Fitting a minibinder to a bacterial DUF1330 protein

The surface covered by this binder belonged to a bacterial DUF1330 domain-containing protein. It ran from a helical stretch of mixed hydrophobic and polar side chains across neighbouring loops to strands bearing arginines. The binder was a helical miniprotein of 75 residues.

Target sequence: MPNDSRPKGYWVAHVDVHDMERYKDYINANGPVFAEYDARFLVRGGGREVREGQFRSRTVVIEFKDFETAKACYDSMAYQDAKALRDPVSAGDMQIIEGYGE

Starting binder sequence: MSEKEALRRELEAKLEAELEKIEEAKRRGASKDRIRAMYDHAEYVIDFYIEYGGLEDMKERREELRREWREYARQ

A model of the two together, with the target as the first chain:
């Protein structure tokens, strides 16, 4: 049916972690949130080669059921509480992107 | 104890806690999607310690979790 072909939603982030010890609090807090939204990690700091431009050292790509779900996870109180734990100890660029449908 | 060995023990304790949560979720009938996400999180924790803690030898433990999830998914 047509409704089963909705494009996926994605988080794409590039992050520098300044304090590993404190960043662990964010990791512990975000696990239940990602589980609630059935998030799937596609990239989580694996091998990488920068060919052009500049990027922070760690890349994360997370897939969600659709664009609205990816936005809902980010906007949730639970995720925003977790984010507050990483804000003082990391620097990042993060965007939410709708995938190519079909 | 070296700094790496201390981080390894910390990671192992954290993984034990995460695996207990996964087993509890299985006992409570959580969906396969929910259990997959919990395994994904546990692997993410290991990857973080490898990347920022220098624990390259923990790659084998990450692969063990991946195999455990795959075995569970087939049931």
């Amino acid at each position: 049916m047509p409704n089963d072909s909705r494009p996926k939603g994605y988080w794409v982030a590039h992050v520098d972690v300044h304090d590993m010890e404190r960043y662990k609090d964010y990791i512990n807090a975000n696990g239940p949130v990602f589980a609630e939204y059935d998030a799937r990690f596609l990239v989580r700091g694996g091998g990488r080669e920068v060919r052009e431009g500049q990027f922070r050292s760690r890349t994360v790509v997370i897939e969600f059921k659709d664009f609205e779900t990816a936005k809902a996870c980010y906007d949730s109180m639970a995720y925003q509480d977790a984010k507050a734990l990483r804000d003082p100890v990391s620097a990042g660029d993060m965007q939410i992107i709708e995938g190519y449908g079909e | 104890m070296s700094e790496k060995e201390a981080l390894r023990r910390e990671l192992e304790a954290k993984l034990e806690a995460e695996l207990e949560k996964i087993e509890e979720a299985k006992r409570r009938g959580a969906s396969k999607d929910r259990i997959r996400a919990m395994y994904d999180h546990a692997e993410y924790v290991i990857d973080f310690y490898i990347e920022y803690g220098g624990l390259e030898d923990m790659k084998e433990r990450r692969e063990e979790l991946r195999r455990e999830w795959r075995e569970y998914a087939r049931q």

Nothing was measured in a laboratory; every structure and outcome was computed. Each mutant was made from the best design so far, called the parent, and replaced it only if predicted to be better.

The first mutant changed glutamate 43 to arginine, aspartate 47 to asparagine and glutamate 51 to aspartate, all in the binder's second helix. The starting design could not be placed reliably on the target, so the old contacts were unknown. Following these substitutions, the complex was predicted to be less stable. The mutant could not be placed either, leaving no contacts to explain the decline.

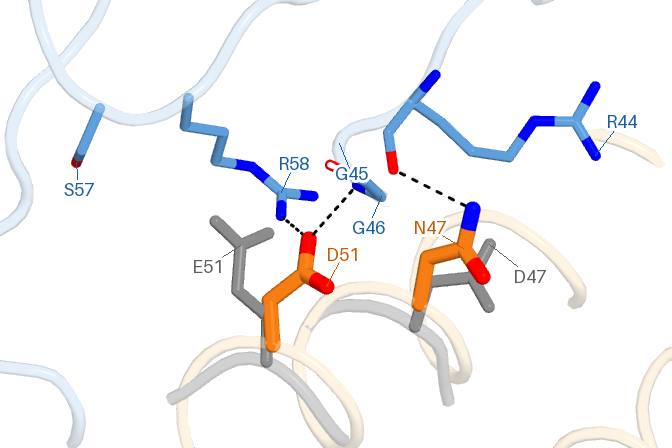
Glutamate 51 to aspartate and aspartate 47 to asparagine, with old side chains gray, new ones orange and target residues, including Arg44 and Arg58, blue. The close-ups each come from a single predicted structure, whose polar contacts are dashed; some don't hold up in repeat predictions, and the text doesn't count them.

Next, histidine 41, also in the second helix and without known contacts, was changed to tyrosine. If this substitution was built in, the prediction ran, the target would find the binder a far tighter partner. The binder now had a defined position, with its Tyr41 lying against target Ile27 and Gly31 and hydrogen bonding to the Ile27 backbone. Glycine leaves room on a helix surface for a ring, and tyrosine probably filled it while reaching a backbone group too distant for histidine. This mutant became the parent.

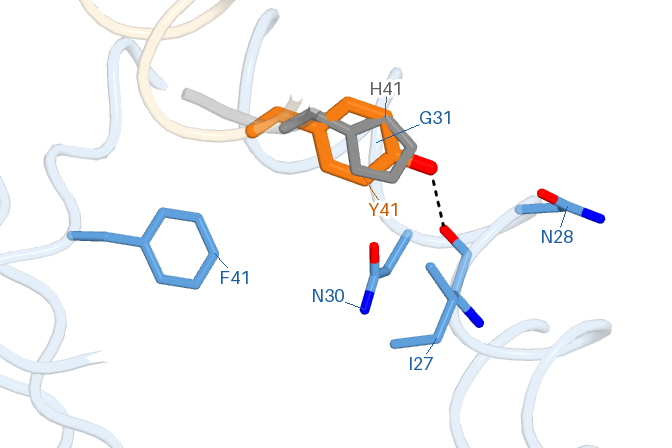
Histidine 41 to tyrosine, near target Ile27, Asn30 and Gly31.

Arginine 36 to asparagine altered a second-helix residue that hydrogen bonded to the backbone of target Asp38 and rested against target Arg40, despite their like charges. A note on this substitution: predicted binding went down. Binder Asn36 made no lasting contact, although binder Asp40 gained a salt bridge to target Arg44. Losing arginine's reach apparently cost more than easing the repulsion repaid.

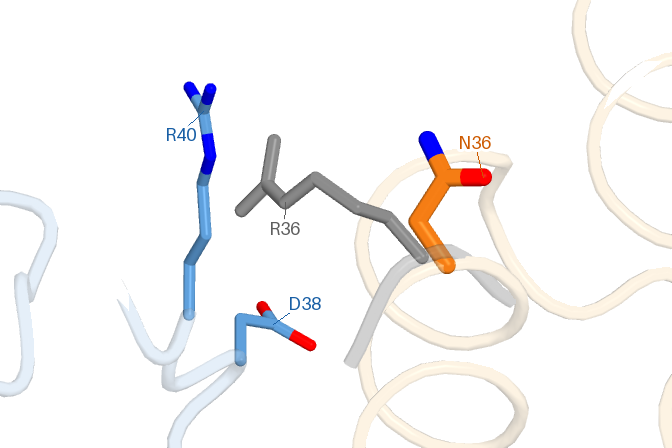
Arginine 36 to asparagine, beside target Asp38 and Arg40.

Further along that helix, glutamate 51 to glutamine neutralised a residue that formed a salt bridge with target Arg58. When this mutant was assessed, its computed binding was on par with the parent's. Binder Gln51 hydrogen bonded to the same arginine and touched target Gly45, suggesting that a neutral polar group could stand in for the charge. The parent stayed.

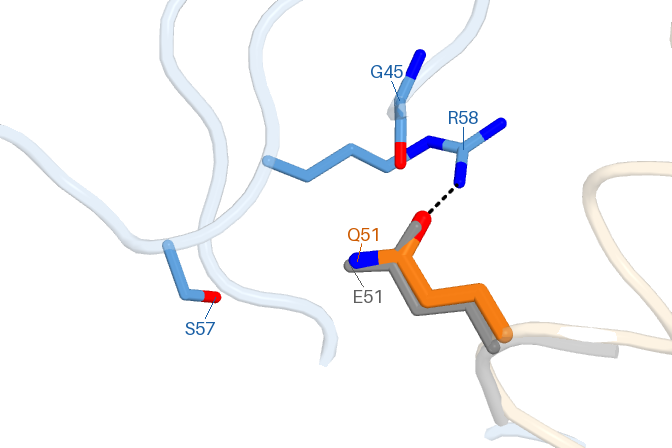
Glutamate 51 to glutamine, with target Gly45, Ser57 and Arg58.

Another mutant combined glutamate 10 to tyrosine in the first helix with tyrosine 44 to glutamate and phenylalanine 48 to aspartate in the second. Binder Glu10 had paired with target Lys24, binder Tyr44 had touched target Ile27, Phe41 and Arg44, and binder Phe48 had covered target Val17, Met20, Tyr23 and Ile27. Were these substitutions adopted, the target was expected to be held far more weakly. No reliable placement remained. Putting acids against hydrophobic surface was a plausible cause, though no substitution was tested alone.

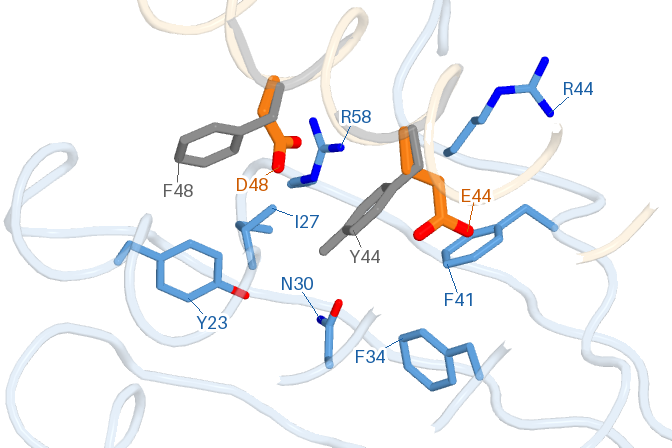
Phenylalanine 48 to aspartate and tyrosine 44 to glutamate, laid onto the parent's pose near target Tyr23, Ile27 and Phe41.

Arginine 36 to methionine, tyrosine 41 to arginine and glutamate 43 to asparagine came together. On the target, the old arginine had met Asp38 and Arg40, the tyrosine Ile27 and Gly31, and the glutamate Arg44, through a salt bridge. Compared with the parent, this set was predicted to reduce affinity greatly. The binder's position became uncertain. Losing the tyrosine ring was a natural suspect, given its earlier effect, but the other changes may have contributed.

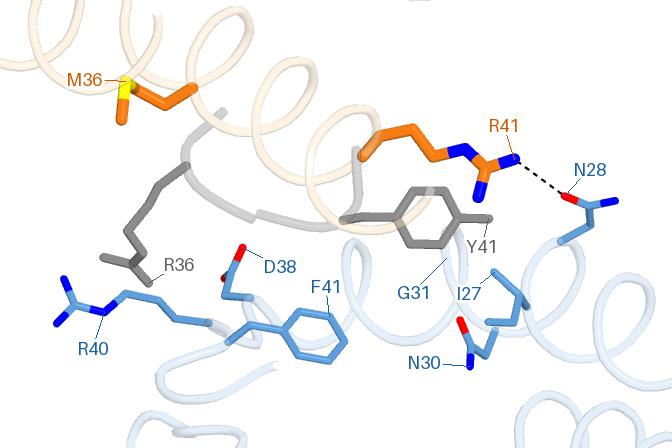
Tyrosine 41 to arginine and arginine 36 to methionine, with target Ile27, Gly31, Asp38 and Arg40.

The next mutant changed alanine 37 to leucine and tyrosine 49 to tryptophan in the second helix, and arginine 66 to lysine in the third. The alanine had touched target Asp38, the tyrosine had met target Met20 and Lys24, and the arginine had sat near target Arg44. Following these substitutions, the modelled complex was much less stable. It had no dependable arrangement. Extra bulk at binder position 37 or 49 might have prevented a close fit, but the effects could not be separated.

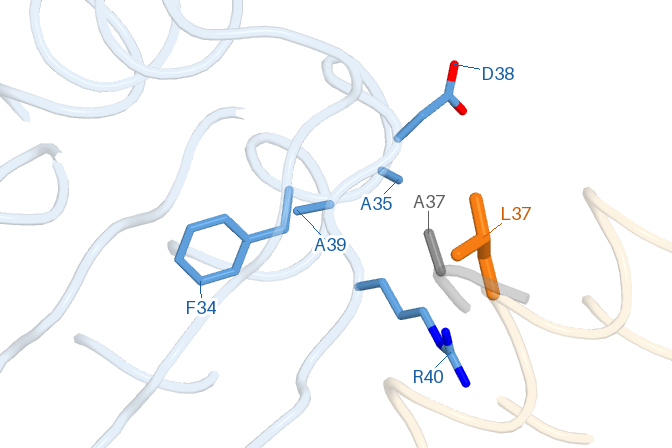
Alanine 37 to leucine, near target Phe34, Ala35 and Asp38.

Arginine 36 to isoleucine was then combined with aspartate 40 to glutamate and glutamate 43 to aspartate. Binder Asp40 had lain against target Arg40 and Phe41, hydrogen bonding to the latter's backbone, while binder Arg36 reached target Asp38 and Arg40, and binder Glu43 paired with target Arg44. If these were engineered in, the target was predicted to find an essentially unchanged partner. Binder Ile36 only grazed target Arg40, but binder Glu40 formed a salt bridge with it and kept the backbone bond, and binder Asp43 still paired with target Arg44. Elsewhere, binder Asp47 paired with target Arg58, while binder Asp33 and Arg34 lost contacts. Gains and losses seemingly cancelled, and the parent stayed.

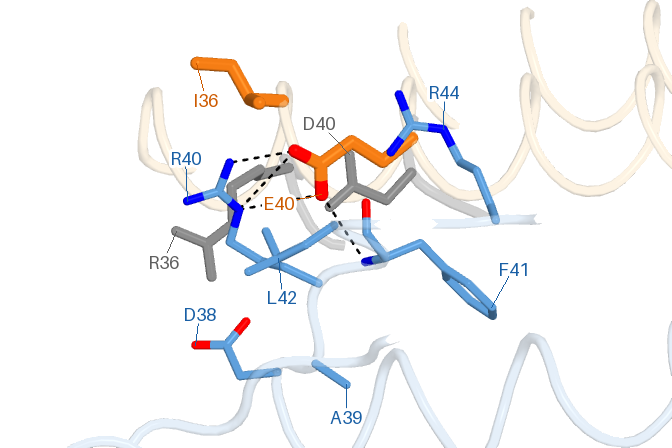
Aspartate 40 to glutamate and arginine 36 to isoleucine, with target Asp38, Arg40, Phe41 and Arg44.

Alanine 37 to phenylalanine enlarged the small residue resting on target Asp38. The note on this substitution was that computed binding fell. The ring reached target Phe34 and Ala35, but binder Asp33 left target Asp38, and binder Arg34 lost its hydrogen bonds to the backbone of target Ala35 and Glu36. The bulk probably pushed this end of the helix away, so that new packing came at its neighbours' expense.

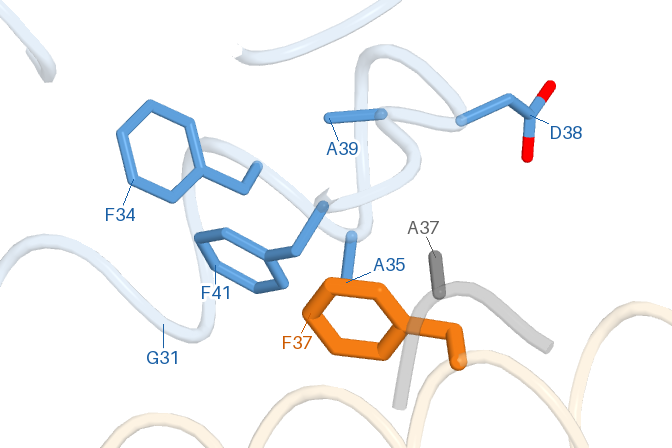
Alanine 37 to phenylalanine, among target Phe34, Ala35 and Asp38.

Glutamate 10 to aspartate and arginine 36 to glutamine shortened two binder residues, the first lying along target Lys24 and the second contacting target Asp38 and Arg40. Were the pair adopted, the target would be held more weakly, by prediction. Binder Asp10 kept the salt bridge to the lysine without the packing, and binder Gln36 touched target Arg40 without the backbone bond to target Asp38. Binder Asp33 and Arg34 also lost contacts. Reduced reach at either position may have been responsible.

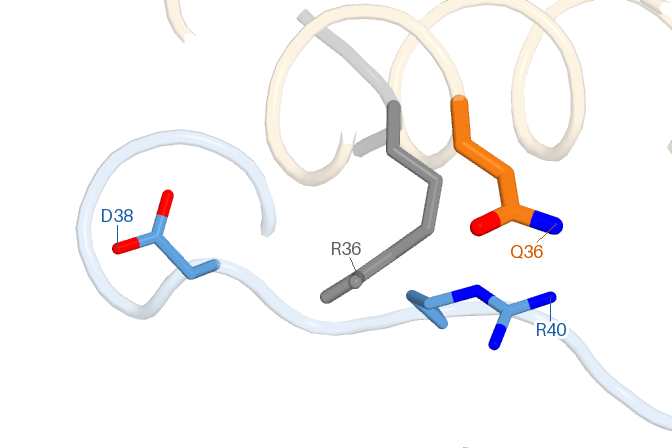
Arginine 36 to glutamine, beside target Asp38 and Arg40.

Glutamate 51 to aspartate, now alone, shortened the binder's partner for target Arg58. Compared with the parent, it was predicted to preserve affinity. Binder Asp51 retained the salt bridge and added a hydrogen bond to the backbone of target Gly46. This position appeared to accept several polar side chains, and the parent was retained.

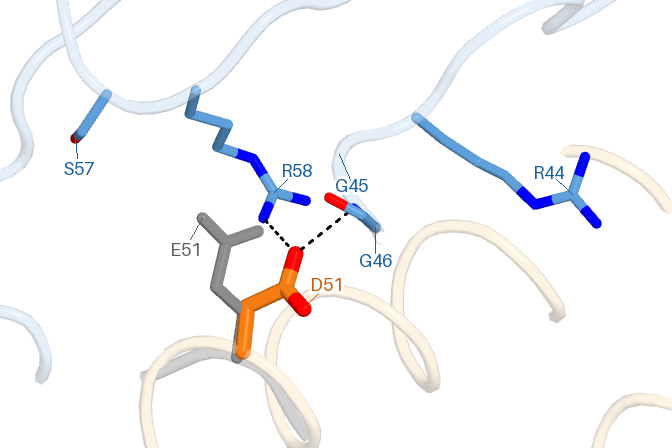
Glutamate 51 to aspartate, near target Gly45, Gly46 and Arg58.

Aspartate 40 to lysine reversed the charge of the binder residue that sat against target Arg40 and bonded to the backbone of target Phe41. Following this substitution, the complex was computed to be far less stable. The binder could no longer be positioned with confidence. Lysine cannot accept a hydrogen bond through its charged side chain, and it was probably also repelled by the nearby target arginines.

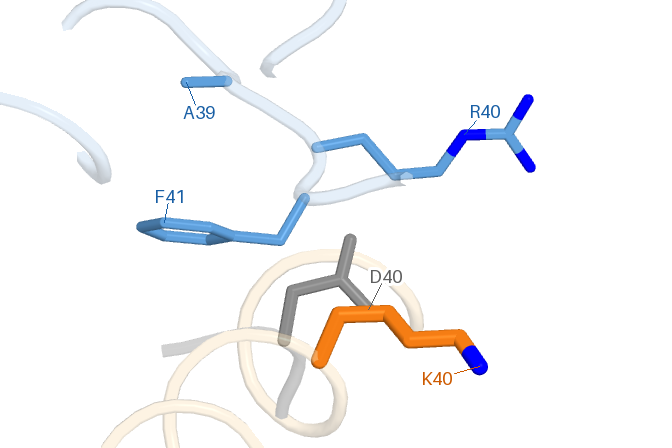
Aspartate 40 to lysine, with target Ala39, Arg40 and Phe41.

Aspartate 40 to serine, glutamate 43 to methionine and glutamate 51 to glutamine removed three binder acids. The first had contacted target Arg40 and Phe41, and the others had formed salt bridges with target Arg44 and Arg58, respectively. If all three were introduced, the target was expected to find the binder a tighter partner. Binder Ser40 preserved the bond to the target Phe41 backbone, and binder Met43 merely brushed target Arg44. Binder Gln51 hydrogen bonded to target Arg58 and the backbone of target Arg44 and Gly45, while binder Arg36 lost its backbone bond. Since the glutamine alone had made little difference, the gain presumably involved one or both of its companions. All three passed into the new parent.

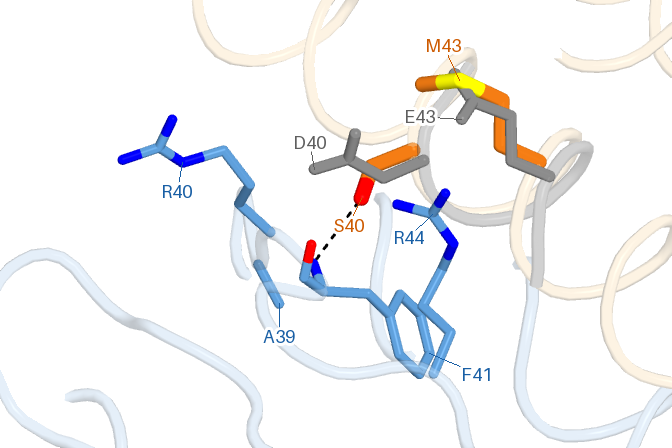
Aspartate 40 to serine and glutamate 43 to methionine, near target Arg40, Phe41 and Arg44.

Lysine 14 to leucine, in the first helix, accompanied serine 40 to alanine. The lysine had hydrogen bonded to target Asn28, and the serine to the backbone of target Phe41. A note on this pair: predicted binding dropped steeply. No trustworthy placement emerged. Neither new side chain could hydrogen bond, which suggested that at least one of those polar links mattered.

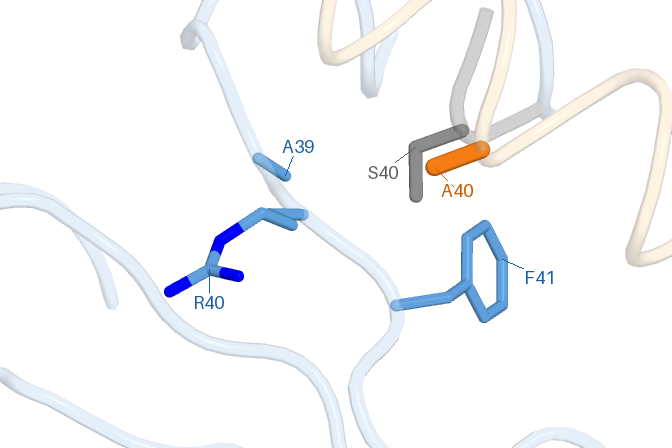
Serine 40 to alanine, with target Ala39, Arg40 and Phe41.

Alanine 6 to arginine, in the first helix, was paired with tyrosine 44 to asparagine. The alanine had made no steady contact, whereas the tyrosine had leaned on target Ile27, Phe41 and Arg44. It was this double mutant that was assessed, and its modelled binding was stronger than the parent's. Binder Arg6 formed a salt bridge with target Glu21, though it also approached target Lys24. Binder Asn44 still touched target Phe41 and Arg44 and now hydrogen bonded to target Arg58. Either new polar link could have supplied the gain, and both substitutions were carried forward.

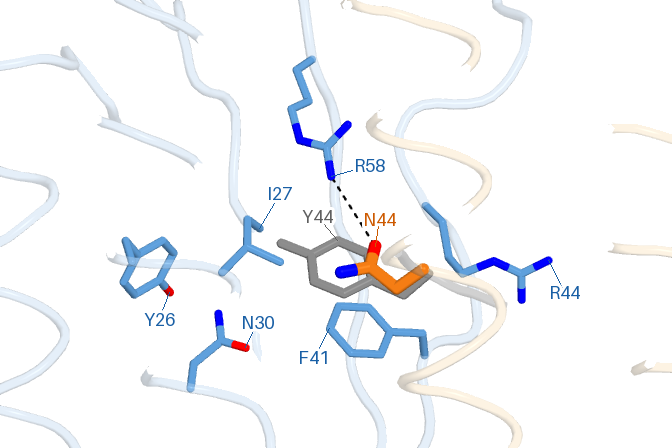
Tyrosine 44 to asparagine, among target Ile27, Phe41, Arg44 and Arg58.

Glutamate 16 to lysine reversed a first-helix charge that had no persistent contact with the target. Were it adopted, the target was predicted to be held about equally tightly. The lysine likewise found no partner, probably because it lay outside the interface, and it was not kept.

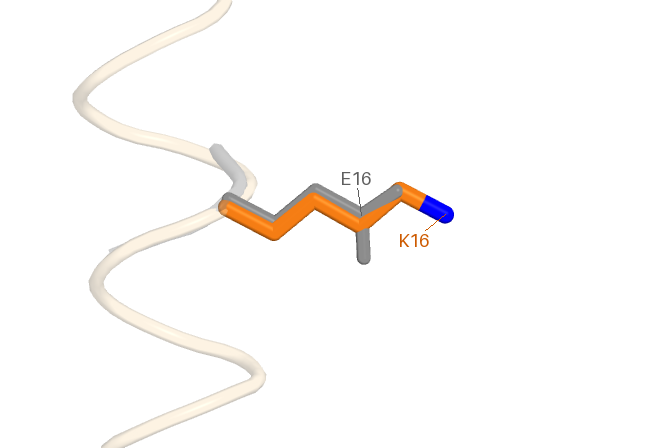
Glutamate 16 to lysine, with no target residue close enough to draw.

Glutamate 10 to arginine, asparagine 44 to valine and phenylalanine 48 to leucine followed. On the target, the glutamate had paired with Lys24, the asparagine had met Phe41, Arg44 and Arg58, and the phenylalanine had covered Met20, Tyr23 and Lys24. Compared with the parent, the combination was predicted to reduce affinity sharply. The binder lost its well-defined position. Repulsion from the target lysine, a missing hydrogen bond and reduced hydrophobic cover were all possible causes.

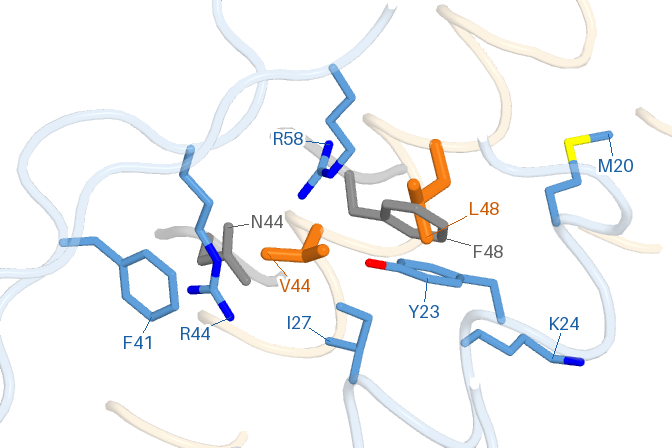
Phenylalanine 48 to leucine and asparagine 44 to valine, with target Met20, Tyr23, Phe41 and Arg58.

Valine 45 to leucine lengthened a second-helix residue that only skimmed target Ile27. Following this substitution, the predicted complex was far less stable. Binder Leu45 touched the isoleucine just as lightly, binder Phe48 gained contact with it, and binder Ala37 lost contact with target Ala39. These small shifts did not explain so large a decline, and the valine stayed.

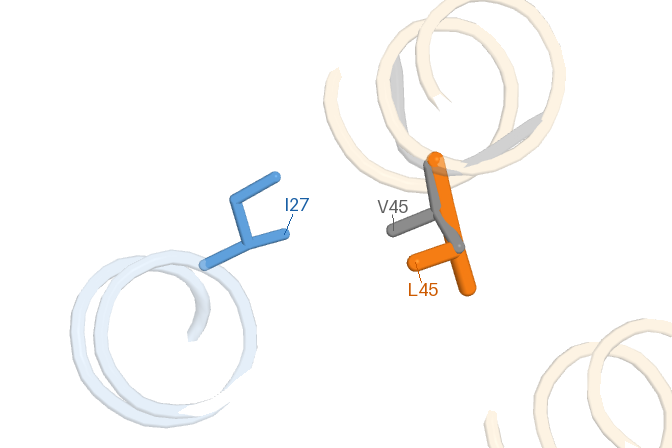
Valine 45 to leucine, beside target Ile27.

The best design therefore carried alanine 6 to arginine, aspartate 40 to serine, histidine 41 to tyrosine, glutamate 43 to methionine, tyrosine 44 to asparagine and glutamate 51 to glutamine. It was predicted to bind far better than the starting design, with a confidently modelled interface.

Final binder sequence: MSEKERLRRELEAKLEAELEKIEEAKRRGASKDRIRAMYSYAMNVIDFYIQYGGLEDMKERREELRREWREYARQ

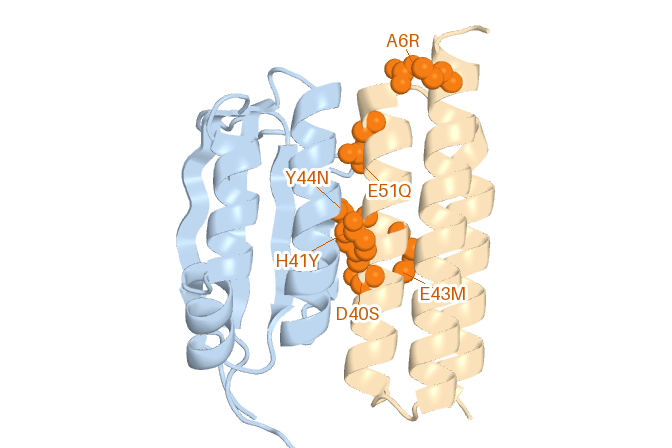
The whole final complex, with the target pale blue, the binder pale orange and side chains that differ from the start as orange spheres.

The predictions favored an interface carried mainly by the binder's second helix. Facing the target's helical stretch, they favored aromatic rings: most clearly binder Tyr41 against target Ile27 and Gly31, and probably binder Phe48 over target Met20 and Tyr23, although that ring was never changed alone. Facing the strands, they favored hydrogen-bonding side chains, with binder Ser40 at the backbone of target Phe41 and binder Asn44 and Gln51 at target Arg58. Acids also served at binder positions 40 and 51, but the target's arginines did not require them there. The first helix added polar support, with binder Arg6, Glu10 and Lys14 meeting target Glu21, Lys24 and Asn28, respectively.

The predictions disfavored extra bulk at binder positions 37 and 45, lysine at position 40, and a short amide in place of the long arginine at position 36. They also went against combinations that traded the hydrogen-bonding side chains at binder positions 14, 40 or 44 for nonpolar ones.